Researcher: The target is the macrophage receptor MARCO-like protein from Hyloidea, possibly a single domain of it.

Target sequence: MKGEPGLRGLPGAKGDTGPSGPPGAPGTPGRNVQDNVRIIGGAKGRVEVKYNGEWGTICDDSWETNDGKVICRMLGYSRVVSVFTASAGTGKIWLDDVQCTGDEQSILLCPKSAWGTHNCNHNEDAGVECA

Starting binder: LSKEEIEMMYIEMKKVQNIIMKIEERLNELKKSGSPEDKKLIKFLEKELKKYSKQLIKMMRERKKEREKQ

Predicted structure:
């Protein structure tokens, strides 16, 4: 019996494995495996995080490939393609100065600003492209 | 700084991050309850949160500078 890791046991996460897993693994619909992170635009776009019920953005100060790697992993993508300054969002800027190693399972485990603490404007909203 | 010293900076940043996260959690609980008797504690924790947040931002910027020198 396979010890299929984690995807079915993750809080708020769901997904299927490749050809050796359930038949639906290839082409499994893009599910919200994390209730608190998303990319506006699909696989490429502005990163947003949910805090206290409210979606907000991440400032691109110190925003690097390792941070994008964690975002892509959280959303079930295989790799990060690029990180960039995305088109401006609105509302809260929740995070700044995120410094992931790239190995974290969630951006919430990375060193980062306190929620809502930043010196930014939405001209500096972080983006990622995943694949 | 040496590679080991830069790693220690990350570990120290995580300690401060954990303090911040605990303060944030406590503030969320107190604000949900809305008890007037908690107003002084809320103000104290908000001040502590600002202090630790500034400390963490300084540590993060310093570590980034040291990593870039490597």
């Amino acid at each position: 019996m396979k010890g299929e890791p984690g995807l079915r046991g993750l809080p708020g996460a769901k997904g299927d494995t490749g050809p050796s897993g359930p038949p639906g693994a290839p082409g499994t619909p893009g599910r919200n495996v994390q209730d608190n992170v998303r990319i506006i635009g699909g696989a490429k776009g502005r990163v947003e995080v949910k805090y206290n019920g409210e979606w907000g953005t991440i400032c691109d100060d110190s925003w690097e490939t390792n941070d994008g790697k964690v975002i892509c992993r959280m959303l079930g993508y295989s790799r990060v393609v690029s990180v960039f300054t995305a088109s401006a969002g609105t509302g809260k800027i929740w995070l700044d100065d995120v410094q992931c190693t790239g190995d974290e399972q969630s951006i919430l485990l990375c060193p980062k600003s306190a929620w809502g603490t930043h010196n930014c404007n939405h001209n500096e909203d972080a983006g990622v492209e995943c694949a | 700084l040496s590679k080991e010293e830069i790693e220690m900076m990350y570990i120290e940043m995580k300690k401060v991050q954990n303090i911040i996260m605990k303060i944030e959690e406590r503030l969320n609980e107190l604000k949900k309850s809305g008890s007037p008797e908690d107003k002084k504690l809320i103000k104290f924790l908000e001040k502590e949160l600002k202090k630790y947040s500034k400390q963490l931002i300084k540590m993060m910027r310093e570590r980034k500078k040291e990593r870039e020198k490597q």

Structures and outcomes here are all computed, not measured in a laboratory.

Trial 1 puts tryptophan in place of Tyr10, in the binder's first helix. What does Tyr10 do beforehand?

Modeller: It lies against the target's Thr101 and Pro111 and hydrogen-bonds to the target's Glu104. With tryptophan, the design comes out behind in the prediction, so the starting design remains the current lead. The model no longer settles on a dependable docked arrangement, so no new contacts can be read. A likely reason is that tryptophan keeps an aromatic surface but lacks tyrosine's hydroxyl, which suits a polar neighbor like Glu104.

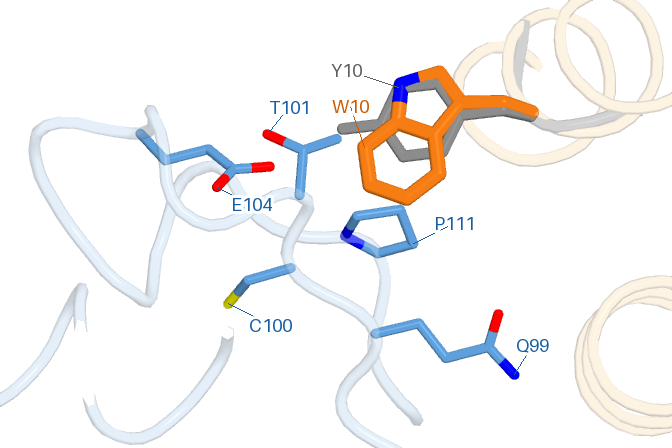
Tryptophan in place of Tyr10, with the old side chain gray, the new one orange and the target's Gln99, Cys100, Thr101, Glu104 and Pro111 blue; the variant is laid onto the earlier pose. These views use one predicted model apiece and draw its polar contacts as dashes; a bond that most other predictions lack is treated as absent in the text.

Researcher: Trial 2 makes two mutations in the second helix: leucine in place of Met60 and tyrosine in place of Arg63. What are the old residues touching?

Modeller: Met60 rests on the target's Asp97, Gln99 and Lys112, and its backbone hydrogen-bonds to Gln99. Arg63 only grazes Gln99. The double mutant comes out far ahead in the prediction and becomes the current lead, carrying both changes forward.

The binder shifts on the target. Leu60 keeps the backbone bond to Gln99 and now lies against Pro111 and Lys112, while Tyr63 sits against Gln99. Elsewhere, the binder's Leu56 meets Ser113 and Arg67 adds a hydrogen bond to Gln99, although Glu68 ends up near the target's Glu64, a like charge. Tyrosine's broad aromatic face probably covers Gln99 better than arginine did, but the two mutations came together, so neither can claim the gain.

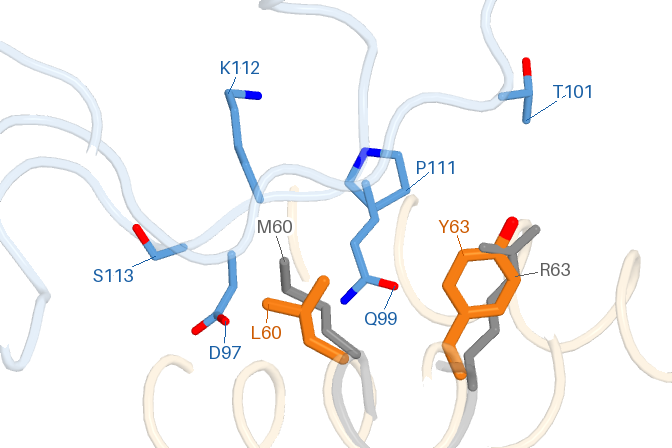
Leucine in place of Met60 and tyrosine in place of Arg63, near the target's Asp97, Gln99, Thr101, Pro111, Lys112 and Ser113, with the old binder laid onto the new pose.

Researcher: Trial 3 places asparagine in place of Arg67, further along the second helix. What is at stake?

Modeller: In the current lead, Arg67 forms a salt bridge with the target's Glu64 and a hydrogen bond to Gln99. The asparagine version comes out far behind in the prediction, and the lead stands. Its placement on the target is too uncertain to interpret. Asparagine is shorter and uncharged, so it cannot replace the salt bridge, which probably accounts for much of the loss.

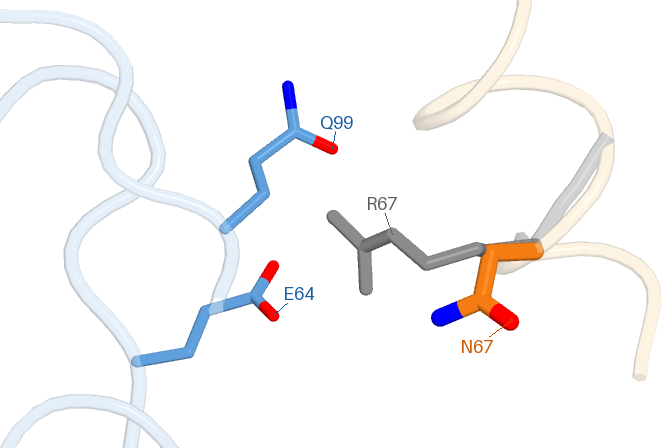
Asparagine in place of Arg67, near the target's Glu64 and Gln99, with the variant laid onto the earlier pose.

Researcher: Trial 4 tries leucine in place of Phe44, also in the second helix. Does Phe44 meet the target?

Modeller: Not in any lasting way. The prediction puts the variant level with the current lead, which is kept. Leu44 has no lasting target contact either. Swapping one nonpolar side chain for another away from the interface would be expected to matter little.

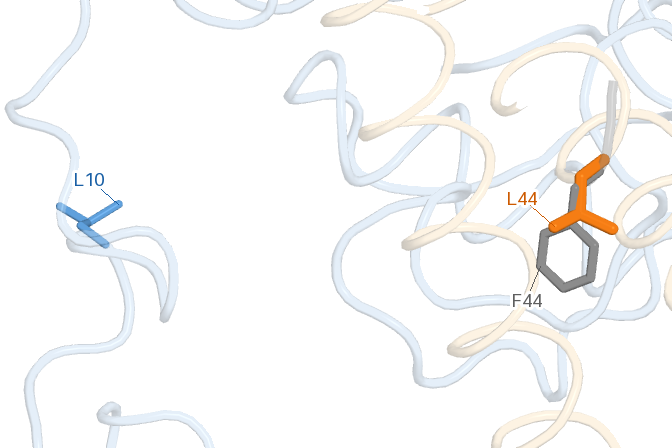
Leucine in place of Phe44, with the target's Leu10 drawn.

Researcher: Trial 5 returns to the first helix with two mutations: phenylalanine in place of Tyr10 and glutamine in place of Glu24. What does Glu24 contribute?

Modeller: Its side chain hydrogen-bonds to the backbone of the target's Trp115 and also lies against that residue. Tyr10 still has its contacts with Thr101, Pro111 and Glu104. Together the mutations come out far behind in the prediction, and neither is kept. No reliable docked pose emerges. Phenylalanine removes the tyrosine's hydroxyl and glutamine removes the glutamate's charge; either loss could hurt, and this trial cannot separate them.

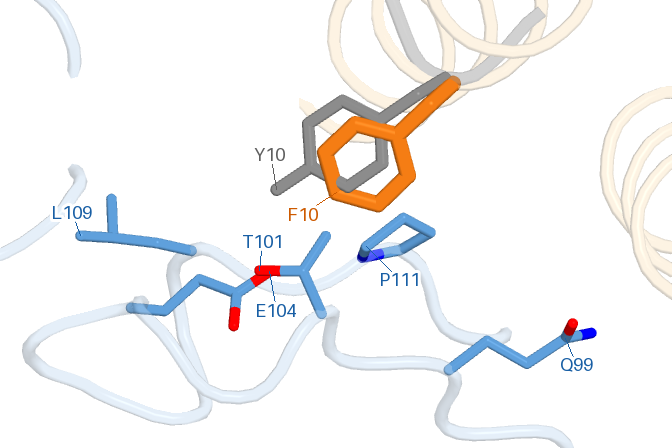
Phenylalanine in place of Tyr10, near the target's Gln99, Thr101, Glu104, Leu109 and Pro111, with the variant laid onto the earlier pose.

Researcher: Trial 6 is glutamine in place of Lys64, in the second helix. Glutamine is still polar. What is the lysine doing?

Modeller: Lys64 hydrogen-bonds to the target's Ser62. Despite the polar replacement, the mutation comes out far behind in the prediction, leaving the lead unchanged. The model gives no trustworthy placement for Gln64. Glutamine can also form hydrogen bonds, so the loss of lysine's positive charge or its length is the more probable cause.

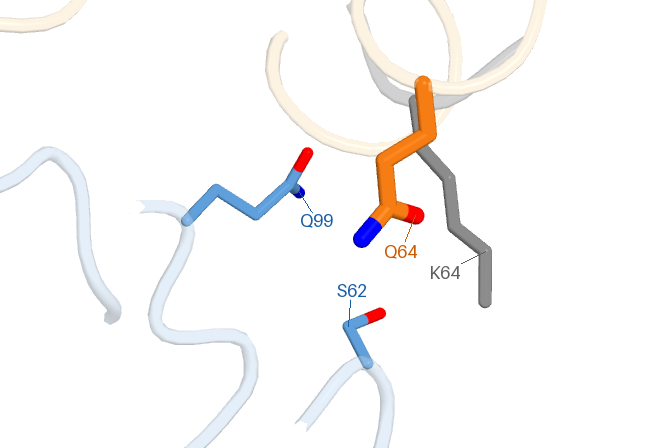
Glutamine in place of Lys64, near the target's Ser62 and Gln99, with the variant laid onto the earlier pose.

Researcher: Trial 7 tests position 24 alone, with tyrosine in place of Glu24. Could an aromatic ring suit Trp115?

Modeller: Glu24 already touches that tryptophan and hydrogen-bonds to its backbone. The tyrosine variant comes out far behind in the prediction, and Glu24 stays. Again the binder has no settled position on the target. Tyrosine is bulkier and lacks the carboxylate's negative charge, so any appeal of pairing two rings does not seem to make up for the change.

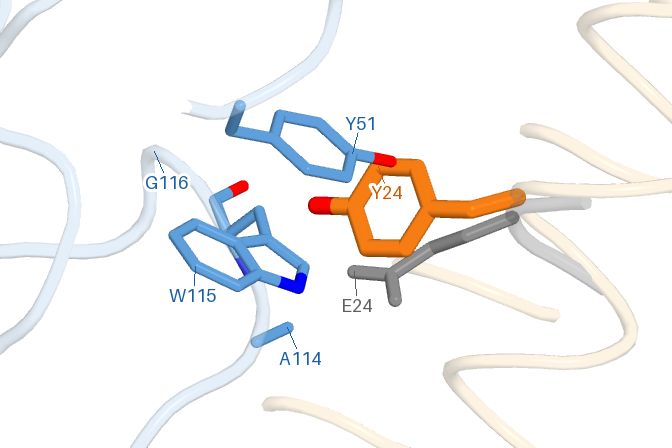
Tyrosine in place of Glu24, near the target's Tyr51, Ala114, Trp115 and Gly116, with the variant laid onto the earlier pose.

Researcher: Trial 8 combines tyrosine in place of Glu25, in the first helix, with arginine in place of Leu60, in the second. Which of those matters at the interface beforehand?

Modeller: Glu25 has no lasting target contact. Leu60 lies against the target's Pro111 and Lys112, with its backbone bonded to Gln99. The pair comes out far behind in the prediction, and both mutations are dropped. No dependable complex is predicted. Arginine brings a positive charge close to the target's Lys112, a plausible source of trouble, though the change at position 25 may contribute.

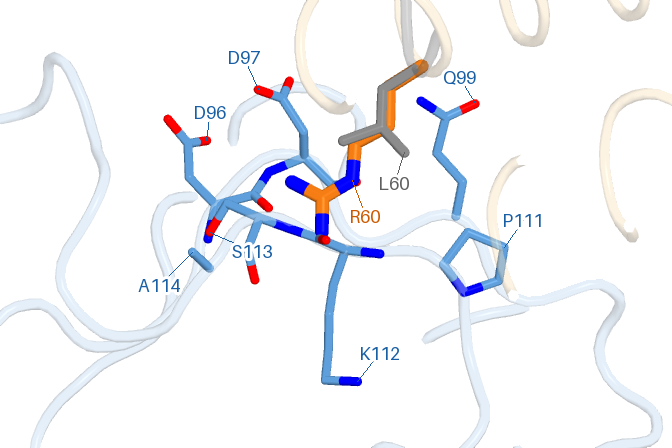
Arginine in place of Leu60, near the target's Asp96, Asp97, Gln99, Pro111, Lys112, Ser113 and Ala114, with the variant laid onto the earlier pose.

Researcher: Trial 9 puts methionine in place of Leu56, one helical turn before Leu60. What does Leu56 touch?

Modeller: It sits against the target's Ser113. Methionine comes out ahead in the prediction, so Met56 joins Leu60 and Tyr63 in the current lead. The binder moves a little: Met56 now rests on Pro111, and Leu60 gains contact with Gln99. Methionine's longer, flexible nonpolar chain probably suits the proline's nonpolar surface.

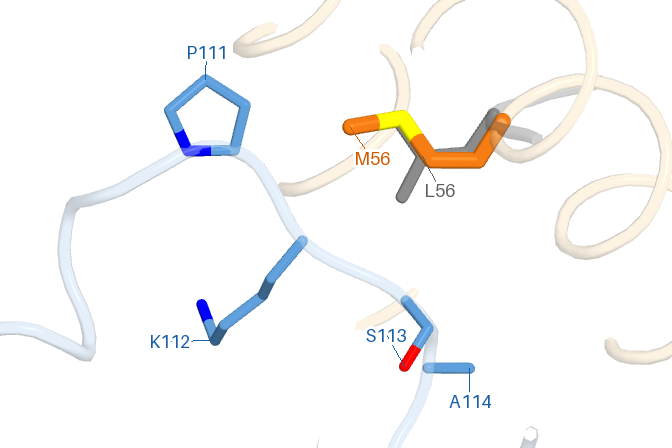
Methionine in place of Leu56, near the target's Pro111, Lys112, Ser113 and Ala114.

Researcher: Trial 10 tests phenylalanine in place of Leu60. It stays nonpolar but grows. What surrounds Leu60 now?

Modeller: The target's Asp97, Gln99, Pro111 and Lys112, plus the backbone hydrogen bond to Gln99. Phenylalanine comes out far behind in the prediction, and Leu60 is retained. The model finds no convincing pose. Since the replacement is also nonpolar, size is the likelier problem: the larger ring may not fit where leucine does.

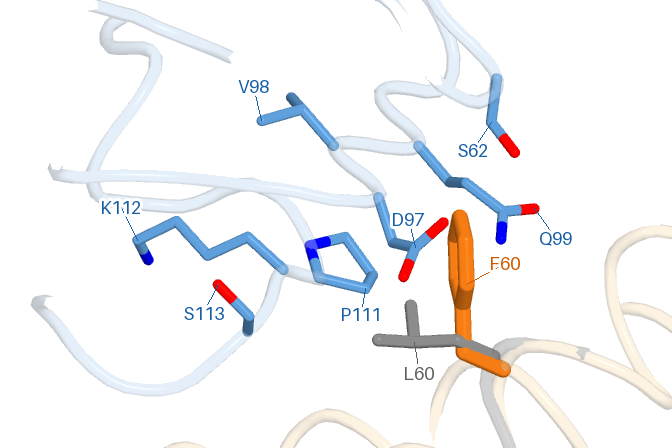
Phenylalanine in place of Leu60, near the target's Ser62, Asp97, Val98, Gln99, Pro111, Lys112 and Ser113, with the variant laid onto the earlier pose.

Researcher: Trial 11 reverses a charge, with glutamate in place of Lys22 in the first helix. Does Lys22 hold on to anything?

Modeller: Nothing on the target in a lasting way. The mutation comes out neither ahead nor behind in the prediction, and the lead keeps Lys22. The pose shifts, and Glu22 lies against the target's Leu7 and Leu10. Those are nonpolar partners for a charged side chain, which may be why the new contact brings no predicted benefit.

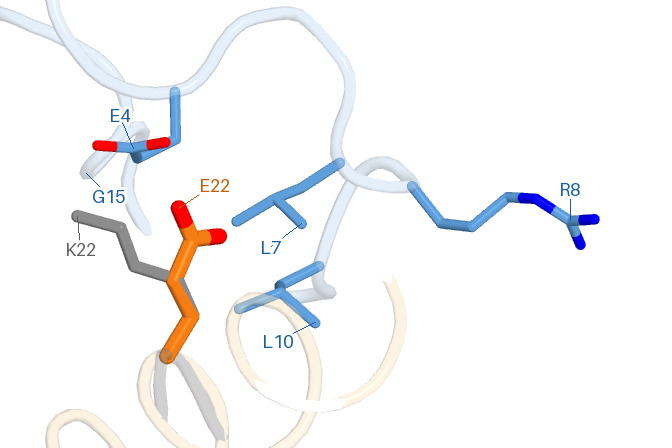
Glutamate in place of Lys22, near the target's Glu4, Leu7, Arg8, Leu10 and Gly15, with the old binder laid onto the new pose.

Researcher: Trial 12 introduces glutamate in place of Asn18, also in the first helix. Is that position in contact?

Modeller: Asn18 makes no lasting target contact. Glutamate comes out level in the prediction, so Asn18 remains. Glu18 makes no lasting contact either, which fits a position where added charge has little to act on.

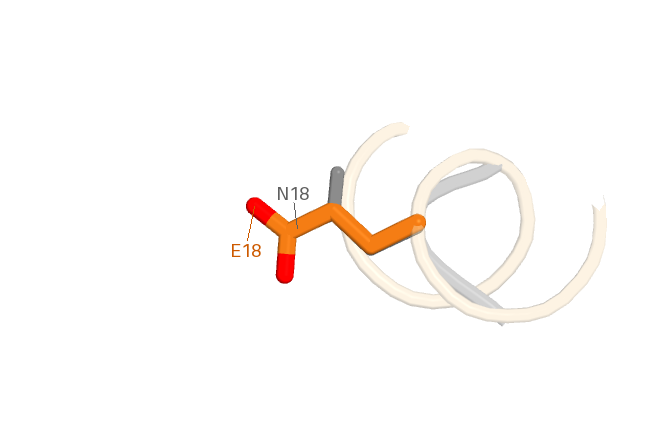
Glutamate in place of Asn18, with no target residue close enough to be drawn and the old binder laid onto the new pose.

Researcher: Trial 13 is a conservative mutation, arginine in place of Lys15 in the first helix. What does the lysine do?

Modeller: It has no lasting contact with the target. Arginine makes no real difference in the prediction, and the lead is unchanged. Arg15 gains no steady partner. The positive charge is preserved and the site is off the main interface, so a neutral result is unsurprising.

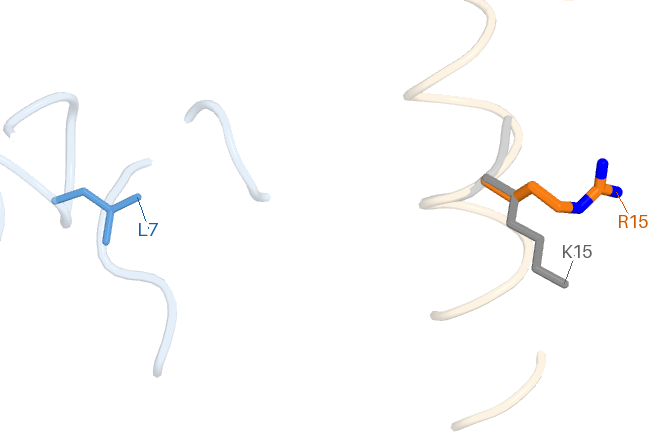
Arginine in place of Lys15, with the target's Leu7 drawn.

Researcher: Trial 14 revisits position 67 with proline in place of Arg67. The arginine still pairs with Glu64 and Gln99?

Modeller: Yes, through a salt bridge to Glu64 and a hydrogen bond to Gln99. Proline comes out far behind in the prediction and is not kept. Pro67 has no lasting target contact, and the pose moves. Lys14 and Gln17 now meet Pro111, and Lys64 trades its bond with Ser62 for a salt bridge to Asp97. Meanwhile, Asn28 loses Tyr51 and Leu60 loses its backbone bond to Gln99. Proline has no charge to offer Glu64 and tends to disrupt helices, so both effects may contribute.

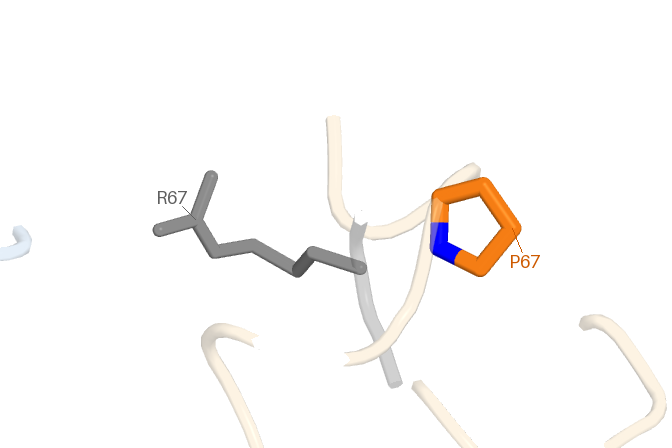
Proline in place of Arg67, with no target residue close enough to be drawn and the old binder laid onto the new pose.

Researcher: Trial 15 pairs lysine in place of Glu4, in the first helix, with lysine in place of Leu60. What do the originals touch?

Modeller: Glu4 has no lasting target contact; Leu60 has its full set, namely Asp97, Gln99, Pro111 and Lys112. The double mutant comes out far behind in the prediction, so both originals stay. Its docking cannot be read with confidence. As with arginine, a positive charge near the target's Lys112 is a plausible problem, but position 4 changed too.

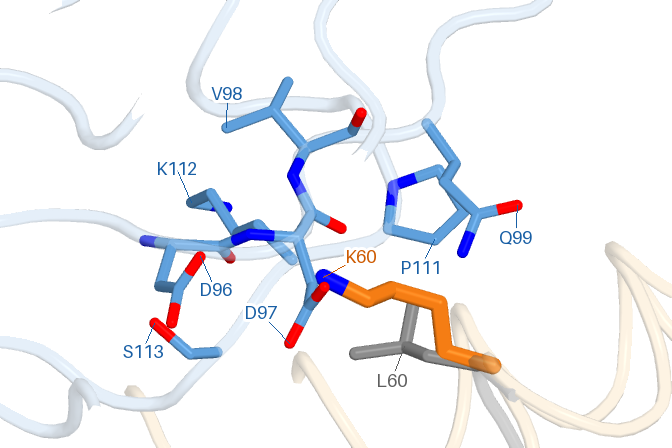
Lysine in place of Leu60, near the target's Asp96, Asp97, Val98, Gln99, Pro111, Lys112 and Ser113, with the variant laid onto the earlier pose.

Researcher: Trial 16 puts phenylalanine in place of Tyr63, removing only a hydroxyl. What does Tyr63 touch?

Modeller: The target's Gln99. Phenylalanine comes out behind in the prediction, and Tyr63 is kept. Phe63 still lies against Gln99, but the pose shifts: Arg67 gives up both Glu64 and Gln99 and bonds to the backbone of Cys100 instead. The lost salt bridge probably explains the drop, though the contacts do not show why removing the hydroxyl leads to it.

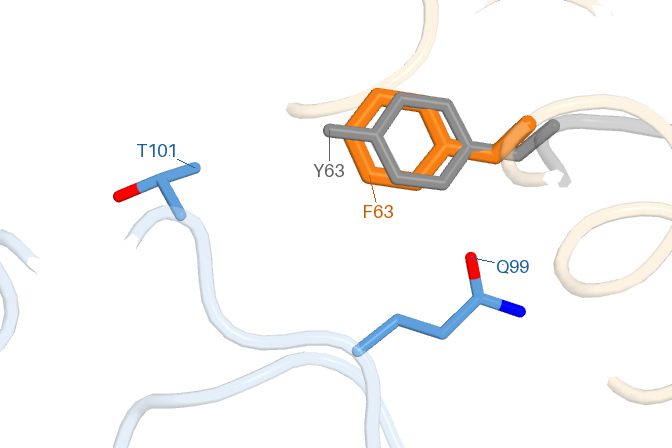
Phenylalanine in place of Tyr63, near the target's Gln99 and Thr101.

Researcher: Trial 17 tries valine in place of Lys64. What would be given up?

Modeller: Lys64 both hydrogen-bonds to and rests against the target's Ser62. Valine comes out far behind in the prediction, leaving Lys64 in place. No firm pose is predicted. Valine is short, nonpolar and uncharged, so it can neither form the side-chain hydrogen bond nor supply the positive charge.

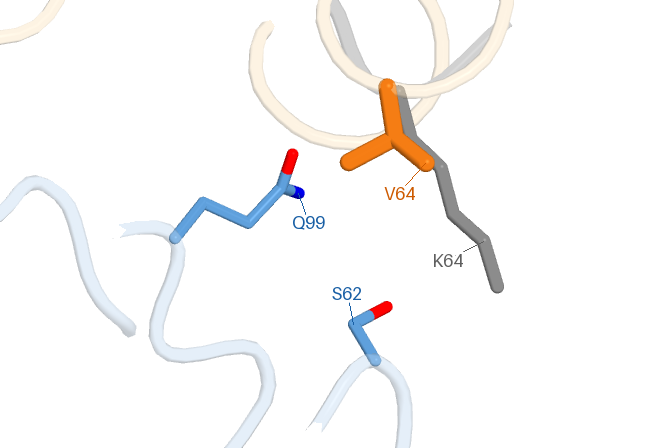
Valine in place of Lys64, near the target's Ser62 and Gln99, with the variant laid onto the earlier pose.

Researcher: Trial 18 combines asparagine in place of Gln17, in the first helix, with methionine in place of Leu60. What do the current residues do?

Modeller: Gln17 hydrogen-bonds to the backbone of the target's Cys110 and Lys112. Leu60 touches Asp97, Gln99, Pro111 and Lys112, with its backbone bonded to Gln99. The pair comes out far behind in the prediction, and neither mutation is adopted.

The pose shifts. Asn17 reaches the backbone of Leu108 and Cys110, plus Lys112 and Pro111. Met60 keeps only Asp97 and Lys112, losing the backbone bond. Tyr10 gains a bond to the backbone of Gln99, Lys14 trades Leu109 for Pro111, and Met21 meets Leu108. The weakened grip at position 60 may matter, but the mutations cannot be separated, and the new contacts alone do not explain so large a drop.

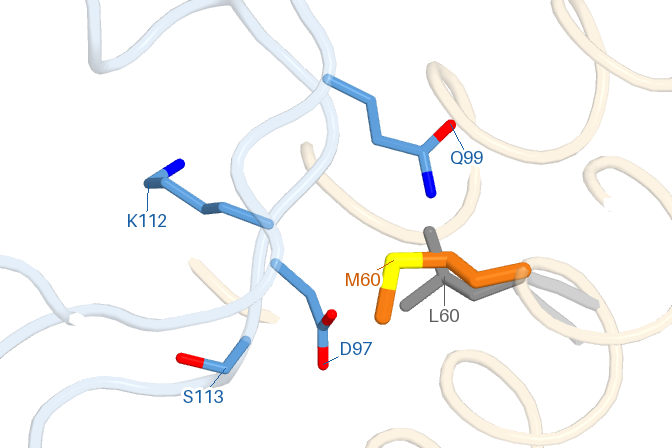
Methionine in place of Leu60, near the target's Asp97, Gln99, Lys112 and Ser113, with the old binder laid onto the new pose.

Researcher: Which design is best overall, then?

Modeller: The one reached with methionine in place of Leu56. It carries Met56, Leu60 and Tyr63, and comes out far ahead of the starting design in the prediction.

Final design: LSKEEIEMMYIEMKKVQNIIMKIEERLNELKKSGSPEDKKLIKFLEKELKKYSKQMIKMLREYKKEREKQ

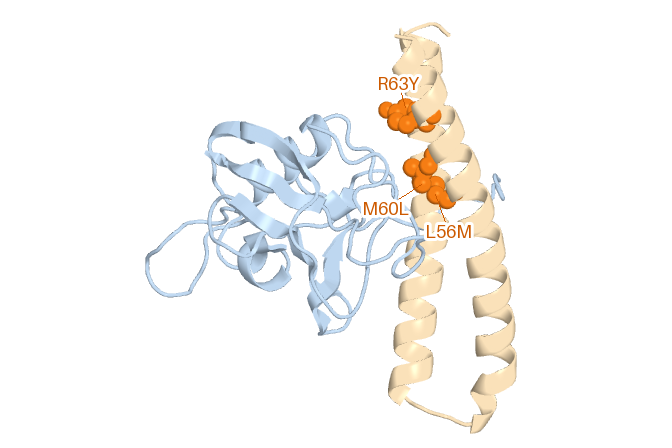
The whole final complex, with the target pale blue, the binder pale orange and the side chains that differ from the start shown as orange spheres.

Researcher: What does this target want from a binder?

Modeller: The predictions favor a nonpolar patch flanked by well-placed charges. At position 60, facing Gln99, Pro111 and Lys112, they favor leucine. Phenylalanine fails there on its own; arginine, lysine and methionine fail only alongside other mutations, so the case against them is less certain. Methionine at 56 adds nonpolar contact with Pro111.

Tyrosine is favored at 63, against Gln99, and phenylalanine is a poorer substitute. Tyrosine also looks best at 10, beside Thr101, Glu104 and Pro111: tryptophan falls behind alone, while phenylalanine was tried only with a second mutation.

The charged positions look demanding. Arginine at 67 answers Glu64, and neither asparagine nor proline replaces it. Lysine at 64 serves Ser62 better than glutamine or valine. Glutamate at 24 suits the backbone of Trp115; tyrosine fails there, and glutamine is doubtful because it was tested only in a pair.

Positions 15, 18, 22 and 44 tolerate the single mutations tried, so they offer freedom but no predicted gain. What to avoid is a bulky ring at 60, probably a positive charge there too, and the loss of charge at 24, 64 or 67. Whether any of these designs truly binds remains unknown.